# Designing a minibinder for an anti-sigma factor antagonist

The target is an anti-sigma factor antagonist from Bacteroidota.

Target sequence: MDFNYNISNKGNYAIVEMSGNLIDKNQATPLLEDIQALIDKGINSFVISMENFRYLNSNGLNVLVNILTKSRKNGGDTTICCISDKIKELLIITKLNTVFTITEDLPAAISQFQN

Starting binder: DDEEEAQKLIDEFIDMYQSGKLKKSKLRKLLFKMRKALSEHKNISSQGRSFARAIMRYIAKYLANN

Predicted complex (target, then binder):
Amino acid sequence: MDFNYNISNKGNYAIVEMSGNLIDKNQATPLLEDIQALIDKGINSFVISMENFRYLNSNGLNVLVNILTKSRKNGGDTTICCISDKIKELLIITKLNTVFTITEDLPAAISQFQN
Amino acid sequence: DDEEEAQKLIDEFIDMYQSGKLKKSKLRKLLFKMRKALSEHKNISSQGRSFARAIMRYIAKYLANN
């Protein structure tokens, strides 16, 4: 099962585009290393876009929590956008909707970190 | 171990939900297993307990309403 990501550094925040499936915790090791490298450079806020993302399990949920935790420990925040209805409801069921800002599209998510 | 067992139960729910295969008999069994796991295991992470409790609440409401 494939997991792919792309990161765009915007200076005050970074956009993380995730696609595919996130099931095995080892799939996200390069992503979490890249996130830490951005944090080390002072970039602490992230937009996670999941437009082409299909499936996650408990390991995938934990990766999302890990990113948020690292972000907040360093004074930033993390927003999720472009999620499918199934994943959005899963975030609601697990109460992650209460800790993440969730927007419908990328422009709305970006607006959280502008100004 | 305790964390891995909790994760397996959480993943059982996630698979049923994302595949659209929620069945009352399976959910009753899963709810029982999750209650037992949380009562018997002390070495489950706080995040794992939080996911499990939230899922158990969802299952209980689903069973009551369906």

All structures and outcomes here are computed predictions, and none has been tested by experiment.

## Around target N57, S58 and N62

Q: How does the starting binder respond to I14V in helix 1, with Q47N and F51Y in helix 3?

A: Predicted affinity falls. The shorter V14 keeps target L90 but loses N57, and N47 only grazes the target's V65, against which Q47 packs. Y51 gains a hydrogen bond to target N62 but gives up T94. Thinner packing may be the cost, though no single substitution can be blamed.

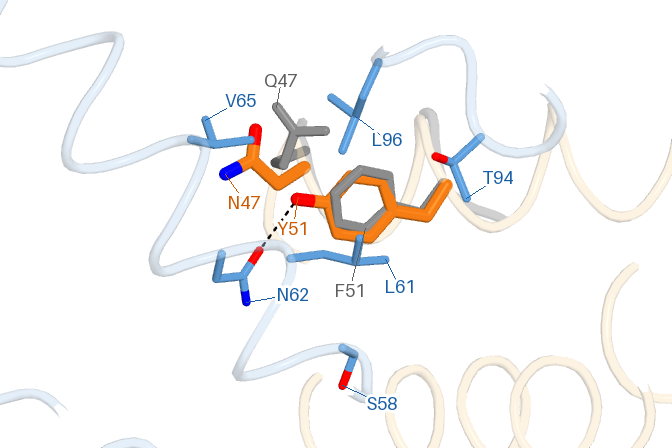
F51Y and Q47N near target L61, N62, V65 and T94, with old side chains gray, new ones orange and target residues blue. Throughout, dashed lines are the polar contacts of just the one model drawn; the text counts only contacts that most of the models share.

Q: What happens with binder substitutions D11N, G20S and A54I?

A: The mutant is far inferior by the score. N11 keeps aspartate's hydrogen bonds to target S58, the loop residue S20 gains one to target K86, and I54 extends its packing from target T94 to K95. Elsewhere, binder F13 loses target I93, and binder Q18 loses its bond to the target's L56 backbone. The helices may sit less well, but the contacts hardly explain so large a drop.

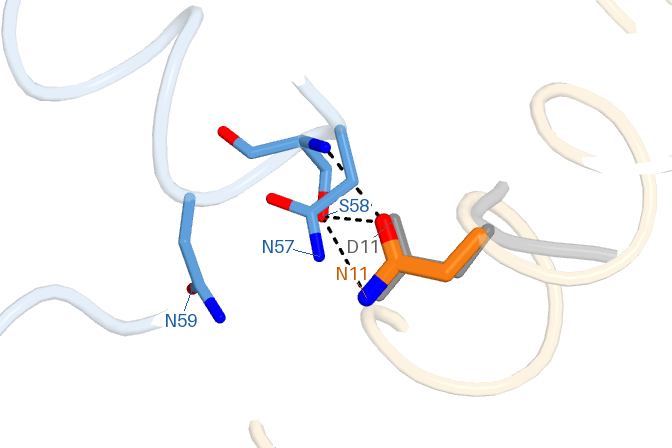
D11N beside target N57, S58 and N59.

## Binder helix 1 beside target Y55

Q: What does Q18F do on its own?

A: The mutant is predicted to bind more tightly and becomes the current lead. Q18 packs against target Y55 and hydrogen-bonds to the L56 backbone. F18 gives up that bond, keeps Y55 and reaches the target's K86, I87 and L90. Covering this largely nonpolar patch with a ring appears to be worth more than the lost bond.

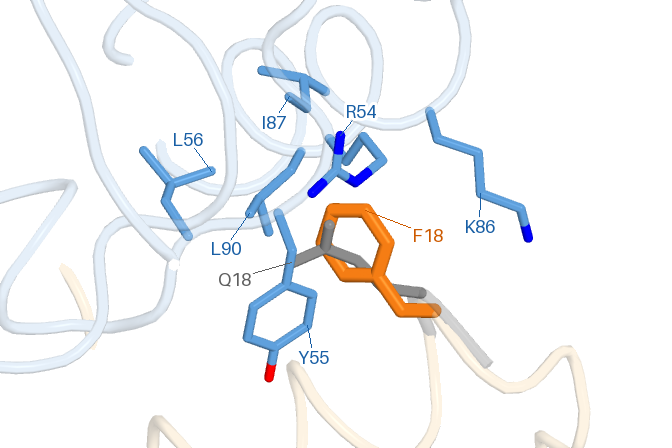
Q18F among target Y55, L56, K86, I87 and L90.

Q: How does the current lead take Q7L, D11L and F18Y, all in helix 1?

A: Predicted affinity falls sharply, and the model cannot place the binder with confidence. In the lead, Q7 rests on target S58, D11 hydrogen-bonds to that serine, and F18 covers the Y55 patch. Leucine cannot make D11's bonds, which is a plausible cause, but there are no reliable new contacts to inspect.

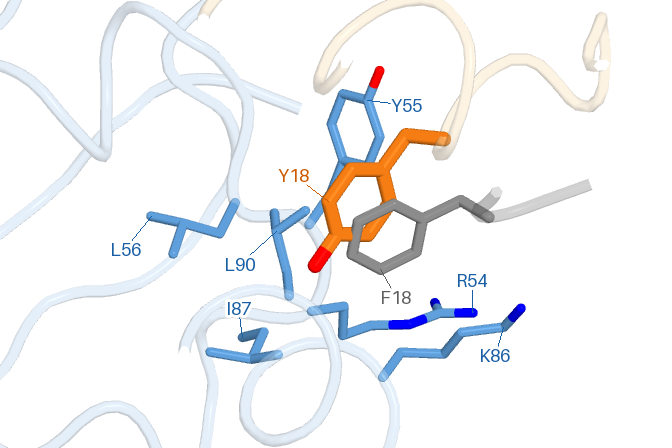
F18Y with target Y55, K86, I87 and L90.

Q: What is the effect of I10A, D15S and F18L in the same helix?

A: Together they are predicted to be very harmful. A10 loses isoleucine's contact with target S58. S15 scarcely reaches target Y55, to which D15 hydrogen-bonds, and L18 keeps most of the ring's partners but loses target I87. Shrinking several side chains at once probably loosens the helix's hold.

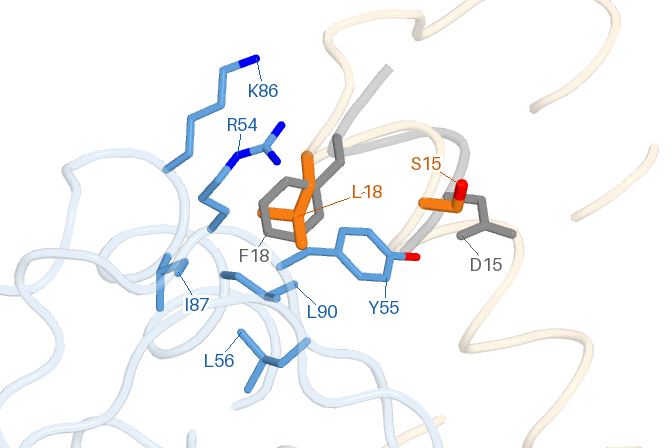
F18L and D15S near target Y55, K86, I87 and L90.

## The flanks and center of the interface

Q: What follows from A54R in binder helix 3?

A: This mutant is predicted to bind more weakly. Alanine simply packs against target T94, while arginine also bonds to its backbone and touches target K95. However, binder I55 loses target T94 and binder Q47 loses target V65. A long, positive side chain beside a lysine may unsettle the helix.

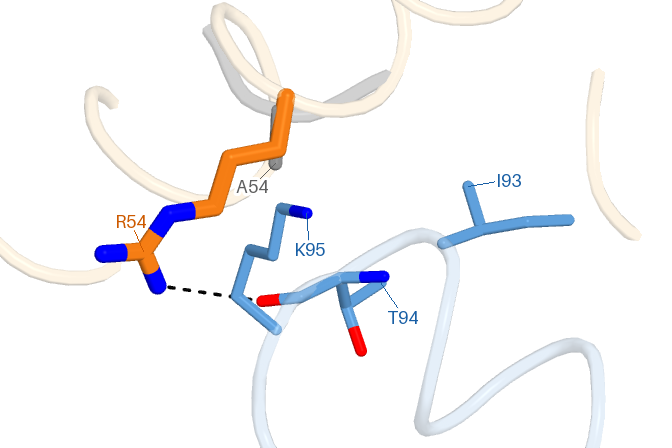
A54R beside target I93, T94 and K95.

Q: How does Q7K, early in binder helix 1, fare?

A: It is predicted to be harmless, but no help. Like glutamine, lysine packs against target S58. It adds a hydrogen bond to target N59 but comes near the like charge of target K25. The current lead stays.

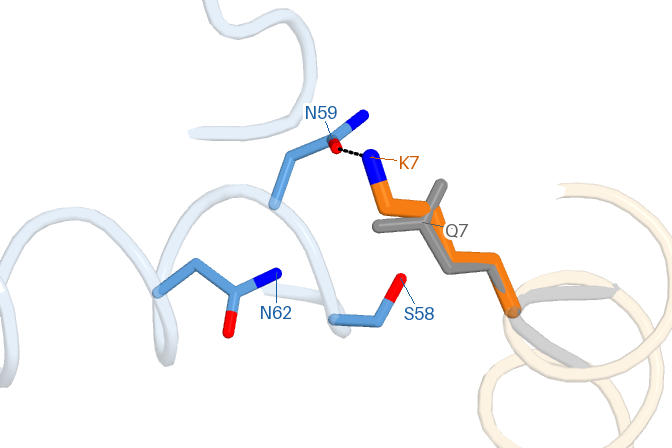
Q7K near target S58, N59 and N62.

Q: What about Q7N, Y17Q and F18L together?

A: Predicted affinity is about unchanged. N7 still rests on target S58. Y17 packs against target K86, E89 and I93, whereas Q17 hydrogen-bonds to E89 and the K86 backbone and packs against L90 and I93. L18 this time retains all of phenylalanine's partners, including target I87. Leucine can therefore serve at 18 in some settings, and the lead is kept.

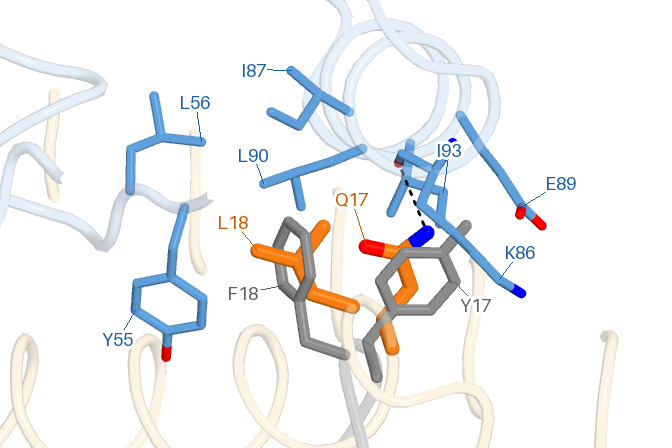
F18L and Y17Q with target Y55, K86, I87, E89, L90 and I93.

Q: How does F18H perform alongside I55L and Y58F in binder helix 3?

A: The combination is much inferior by the score. H18 keeps target Y55 and forms hydrogen bonds to L56 and K86, but leaves I87 and L90. L55 only brushes target T94, against which I55 packs, while F58 preserves tyrosine's contact with target I93. Lost nonpolar packing at 18, 55 or both is a likely explanation.

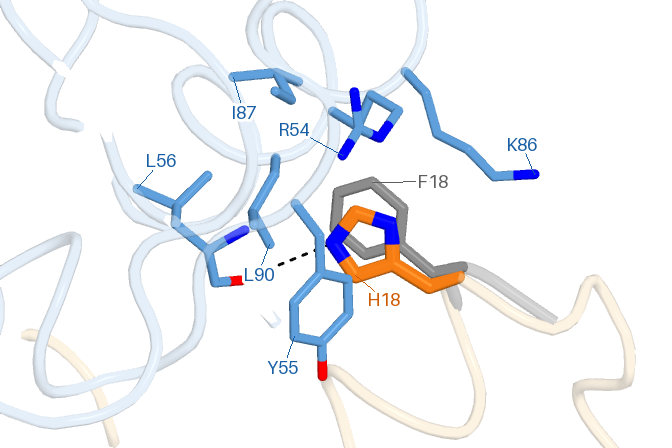
F18H near target Y55, L56, K86, I87 and L90.

Q: Does Q47L in binder helix 3 change anything?

A: It is predicted to be neutral. Leucine keeps glutamine's packing against target V65 and adds N62. This position seems to accept a polar or nonpolar side chain of similar size, and Q47 remains.

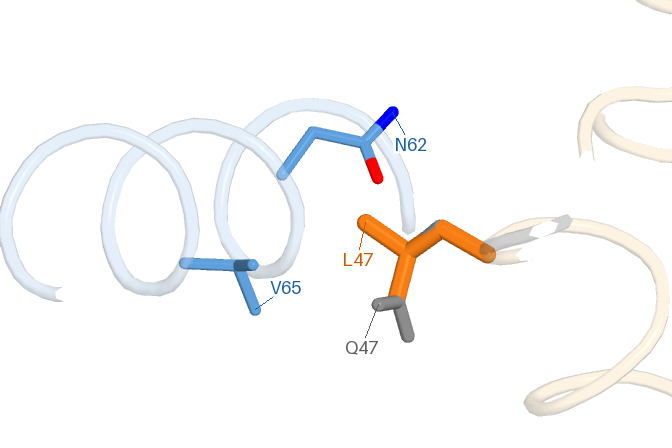
Q47L beside target N62 and V65.

## Across target N62 and L90 to L96

Q: What comes of Y17L in helix 1, with G48D and A54N in helix 3?

A: Predicted affinity rises, and this mutant becomes the current lead, with Q18F retained. L17 trades packing against target K86 for L90, keeping E89, I93 and its backbone bond to K86. D48 hydrogen-bonds to target N62, where glycine has no steady contact. N54 bonds to the target's T94 backbone and touches K95, as arginine does, but is shorter and uncharged. Binder F18 loses target L90 and binder I55 loses target T94. The new bonds and leucine packing may outweigh those losses, but the credit cannot be divided.

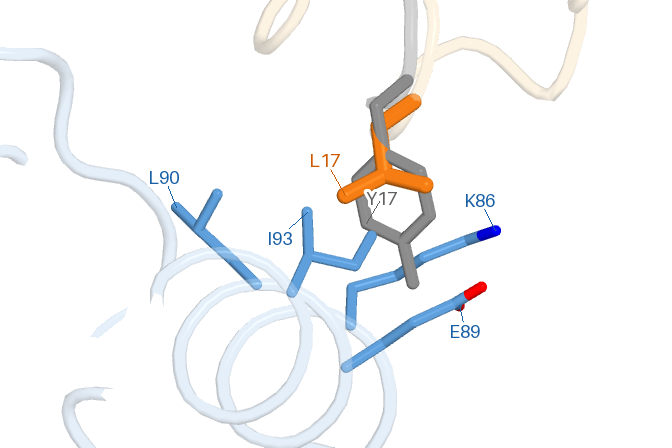
Y17L against target K86, E89, L90 and I93.

Q: How does this lead respond to I14F, F18W and F51H?

A: The mutant is inferior by the score. F14 exchanges target Y55 for L61, and W18 adds target L90 to phenylalanine's contacts. H51 keeps target L61 and bonds to N62 but loses T94 and L96. Extra bulk in helix 1 or a polar ring against nonpolar surface could be responsible.

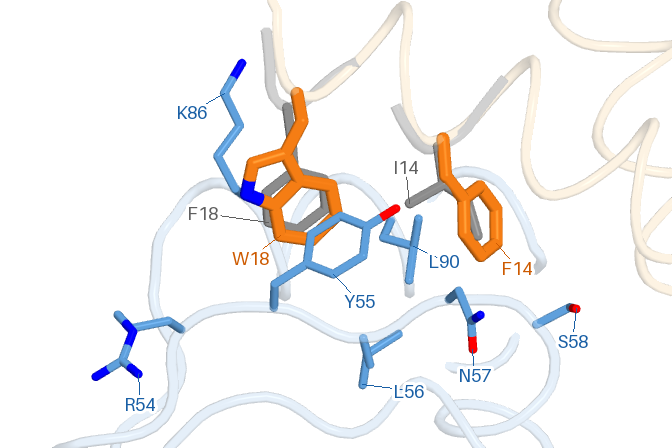
I14F and F18W near target Y55, N57, K86 and L90.

Q: What does binder F51I do alone?

A: By the score, it is about level with the current lead. Isoleucine keeps target L61 but loses T94 and L96, while binder I55 regains T94. The neighbor may compensate for the smaller side chain. F51 is retained.

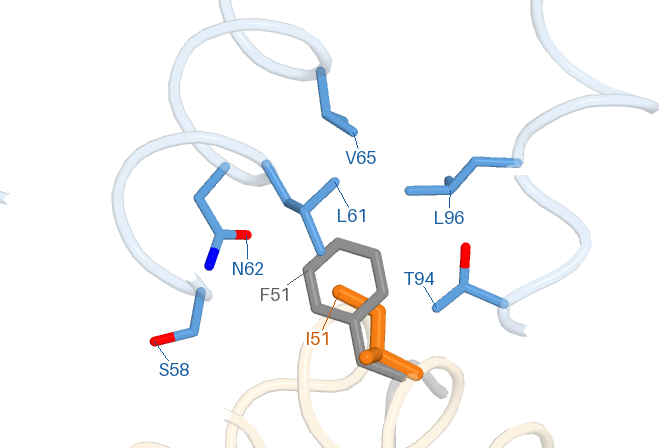
F51I near target L61, T94 and L96.

Q: What results from binder substitutions D15R, A37H and N54G?

A: They are predicted to be harmless together, and the lead stands. R15 loses aspartate's bond to target Y55, and position 37 in helix 2 has no steady target contact either way. G54 gives up target T94 and K95, while binder Y58 gains a bond to target E89. Neither lost hydrogen bond appears essential in this setting.

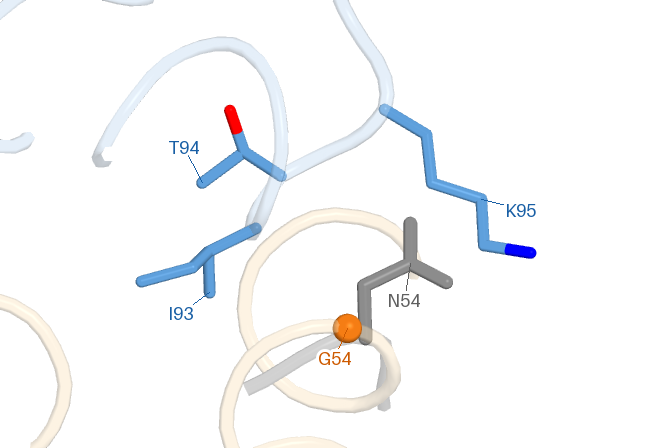
N54G beside target I93, T94 and K95.

## Along binder helix 1

Q: How does the mutant with Q7G, D11Y and L17Y fare?

A: It is predicted to bind far more weakly, with no trustworthy placement on the target. Y17 is present in earlier leads, so suspicion falls on the other substitutions. Glycine removes Q7's packing against target S58 and can destabilize a helix, while bulky tyrosine is unlikely to reproduce D11's bonds to that serine.

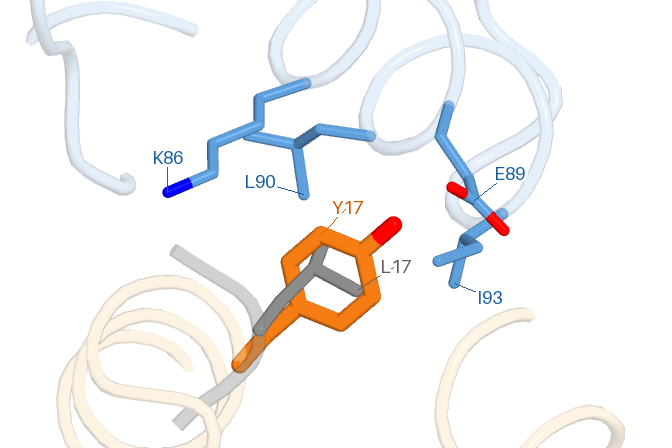
L17Y with target K86, E89, L90 and I93.

Q: What happens when L17F joins S46P and Q47L in helix 3?

A: Predicted affinity holds about steady, so none is carried forward. F17 keeps leucine's contacts and adds packing against target K86. Neither serine nor proline at 46 steadily touches the target, and L47 again adds target N62 to V65. A wider footprint brings no evident gain.

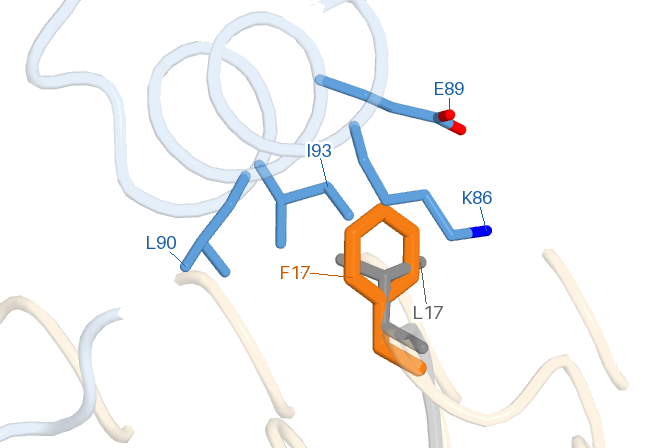
L17F against target K86, E89, L90 and I93.

Q: What is the effect of I14F by itself?

A: It is predicted to be harmful. Isoleucine packs against target Y55, N57 and L90. Phenylalanine loses Y55 but reaches L61 and T94. The ring touches more of the target yet presumably fits less well, which may also contribute to the earlier result with I14F, F18W and F51H.

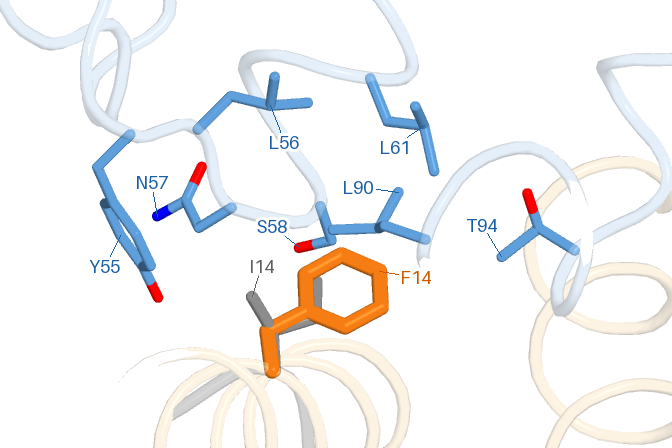
I14F among target Y55, N57, L61, L90 and T94.

Q: And what does binder Q7R do?

A: The mutant is comparable by the score, so Q7 stays. Arginine keeps target S58, adds packing against N62 and hydrogen-bonds to N59. As with lysine, extra contacts at this probably exposed position offer no predicted advantage.

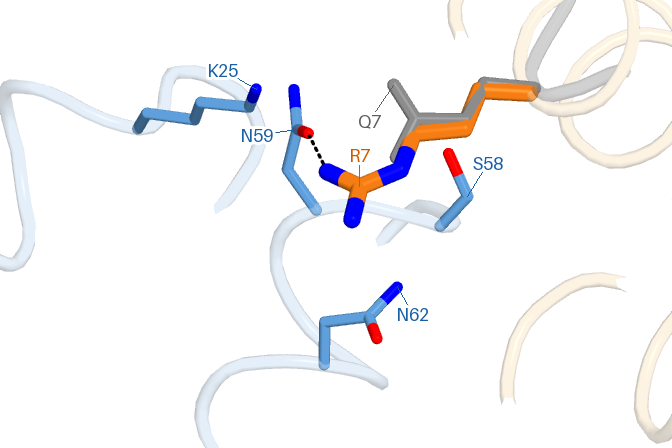
Q7R near target K25, S58, N59 and N62.

## What the target wants from a binder

The best design carries Y17L, Q18F, G48D and A54N. It is far superior to the start by the score, and its interface is predicted with confidence.

Final binder: DDEEEAQKLIDEFIDMLFSGKLKKSKLRKLLFKMRKALSEHKNISSQDRSFARNIMRYIAKYLANN

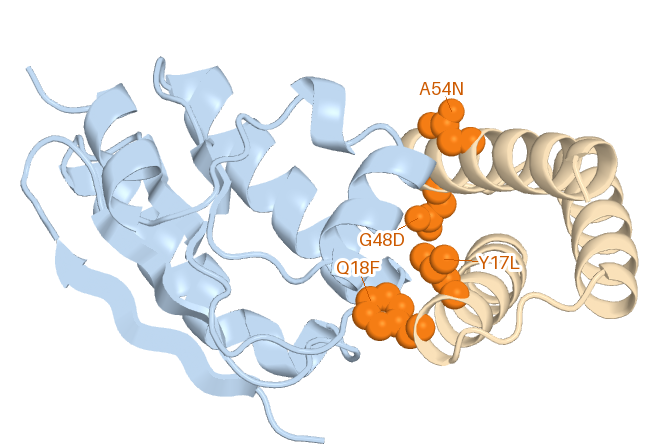
The final complex, with the target pale blue, the binder pale orange and side chains that differ from the start as orange spheres.

The predictions favor nonpolar packing from binder helix 1 across the target's Y55, I87, L90 and I93. Phenylalanine at 18 is the clearest single gain, and isoleucine at 14 is preferred to phenylalanine. Binder position 17 is more flexible, accepting leucine or an aromatic ring. Binder I10, F13 and Y58 supply further packing against target S58 and I93.

Binder D11, which hydrogen-bonds to target S58, is best kept: every mutant replacing it scores far lower, though each has other substitutions too. In helix 3, the predictions favor phenylalanine or isoleucine at 51 against target L61. Binder D48 and N54 offer short polar side chains to target N62 and the T94 backbone, although their gain is seen only together with L17. Binder positions 7 and 47 tolerate several side chains.

The predictions argue against phenylalanine at binder position 14 and arginine at 54. Less certainly, they disfavor polar rings at 18 or 51 and trimming several helix 1 contacts at once.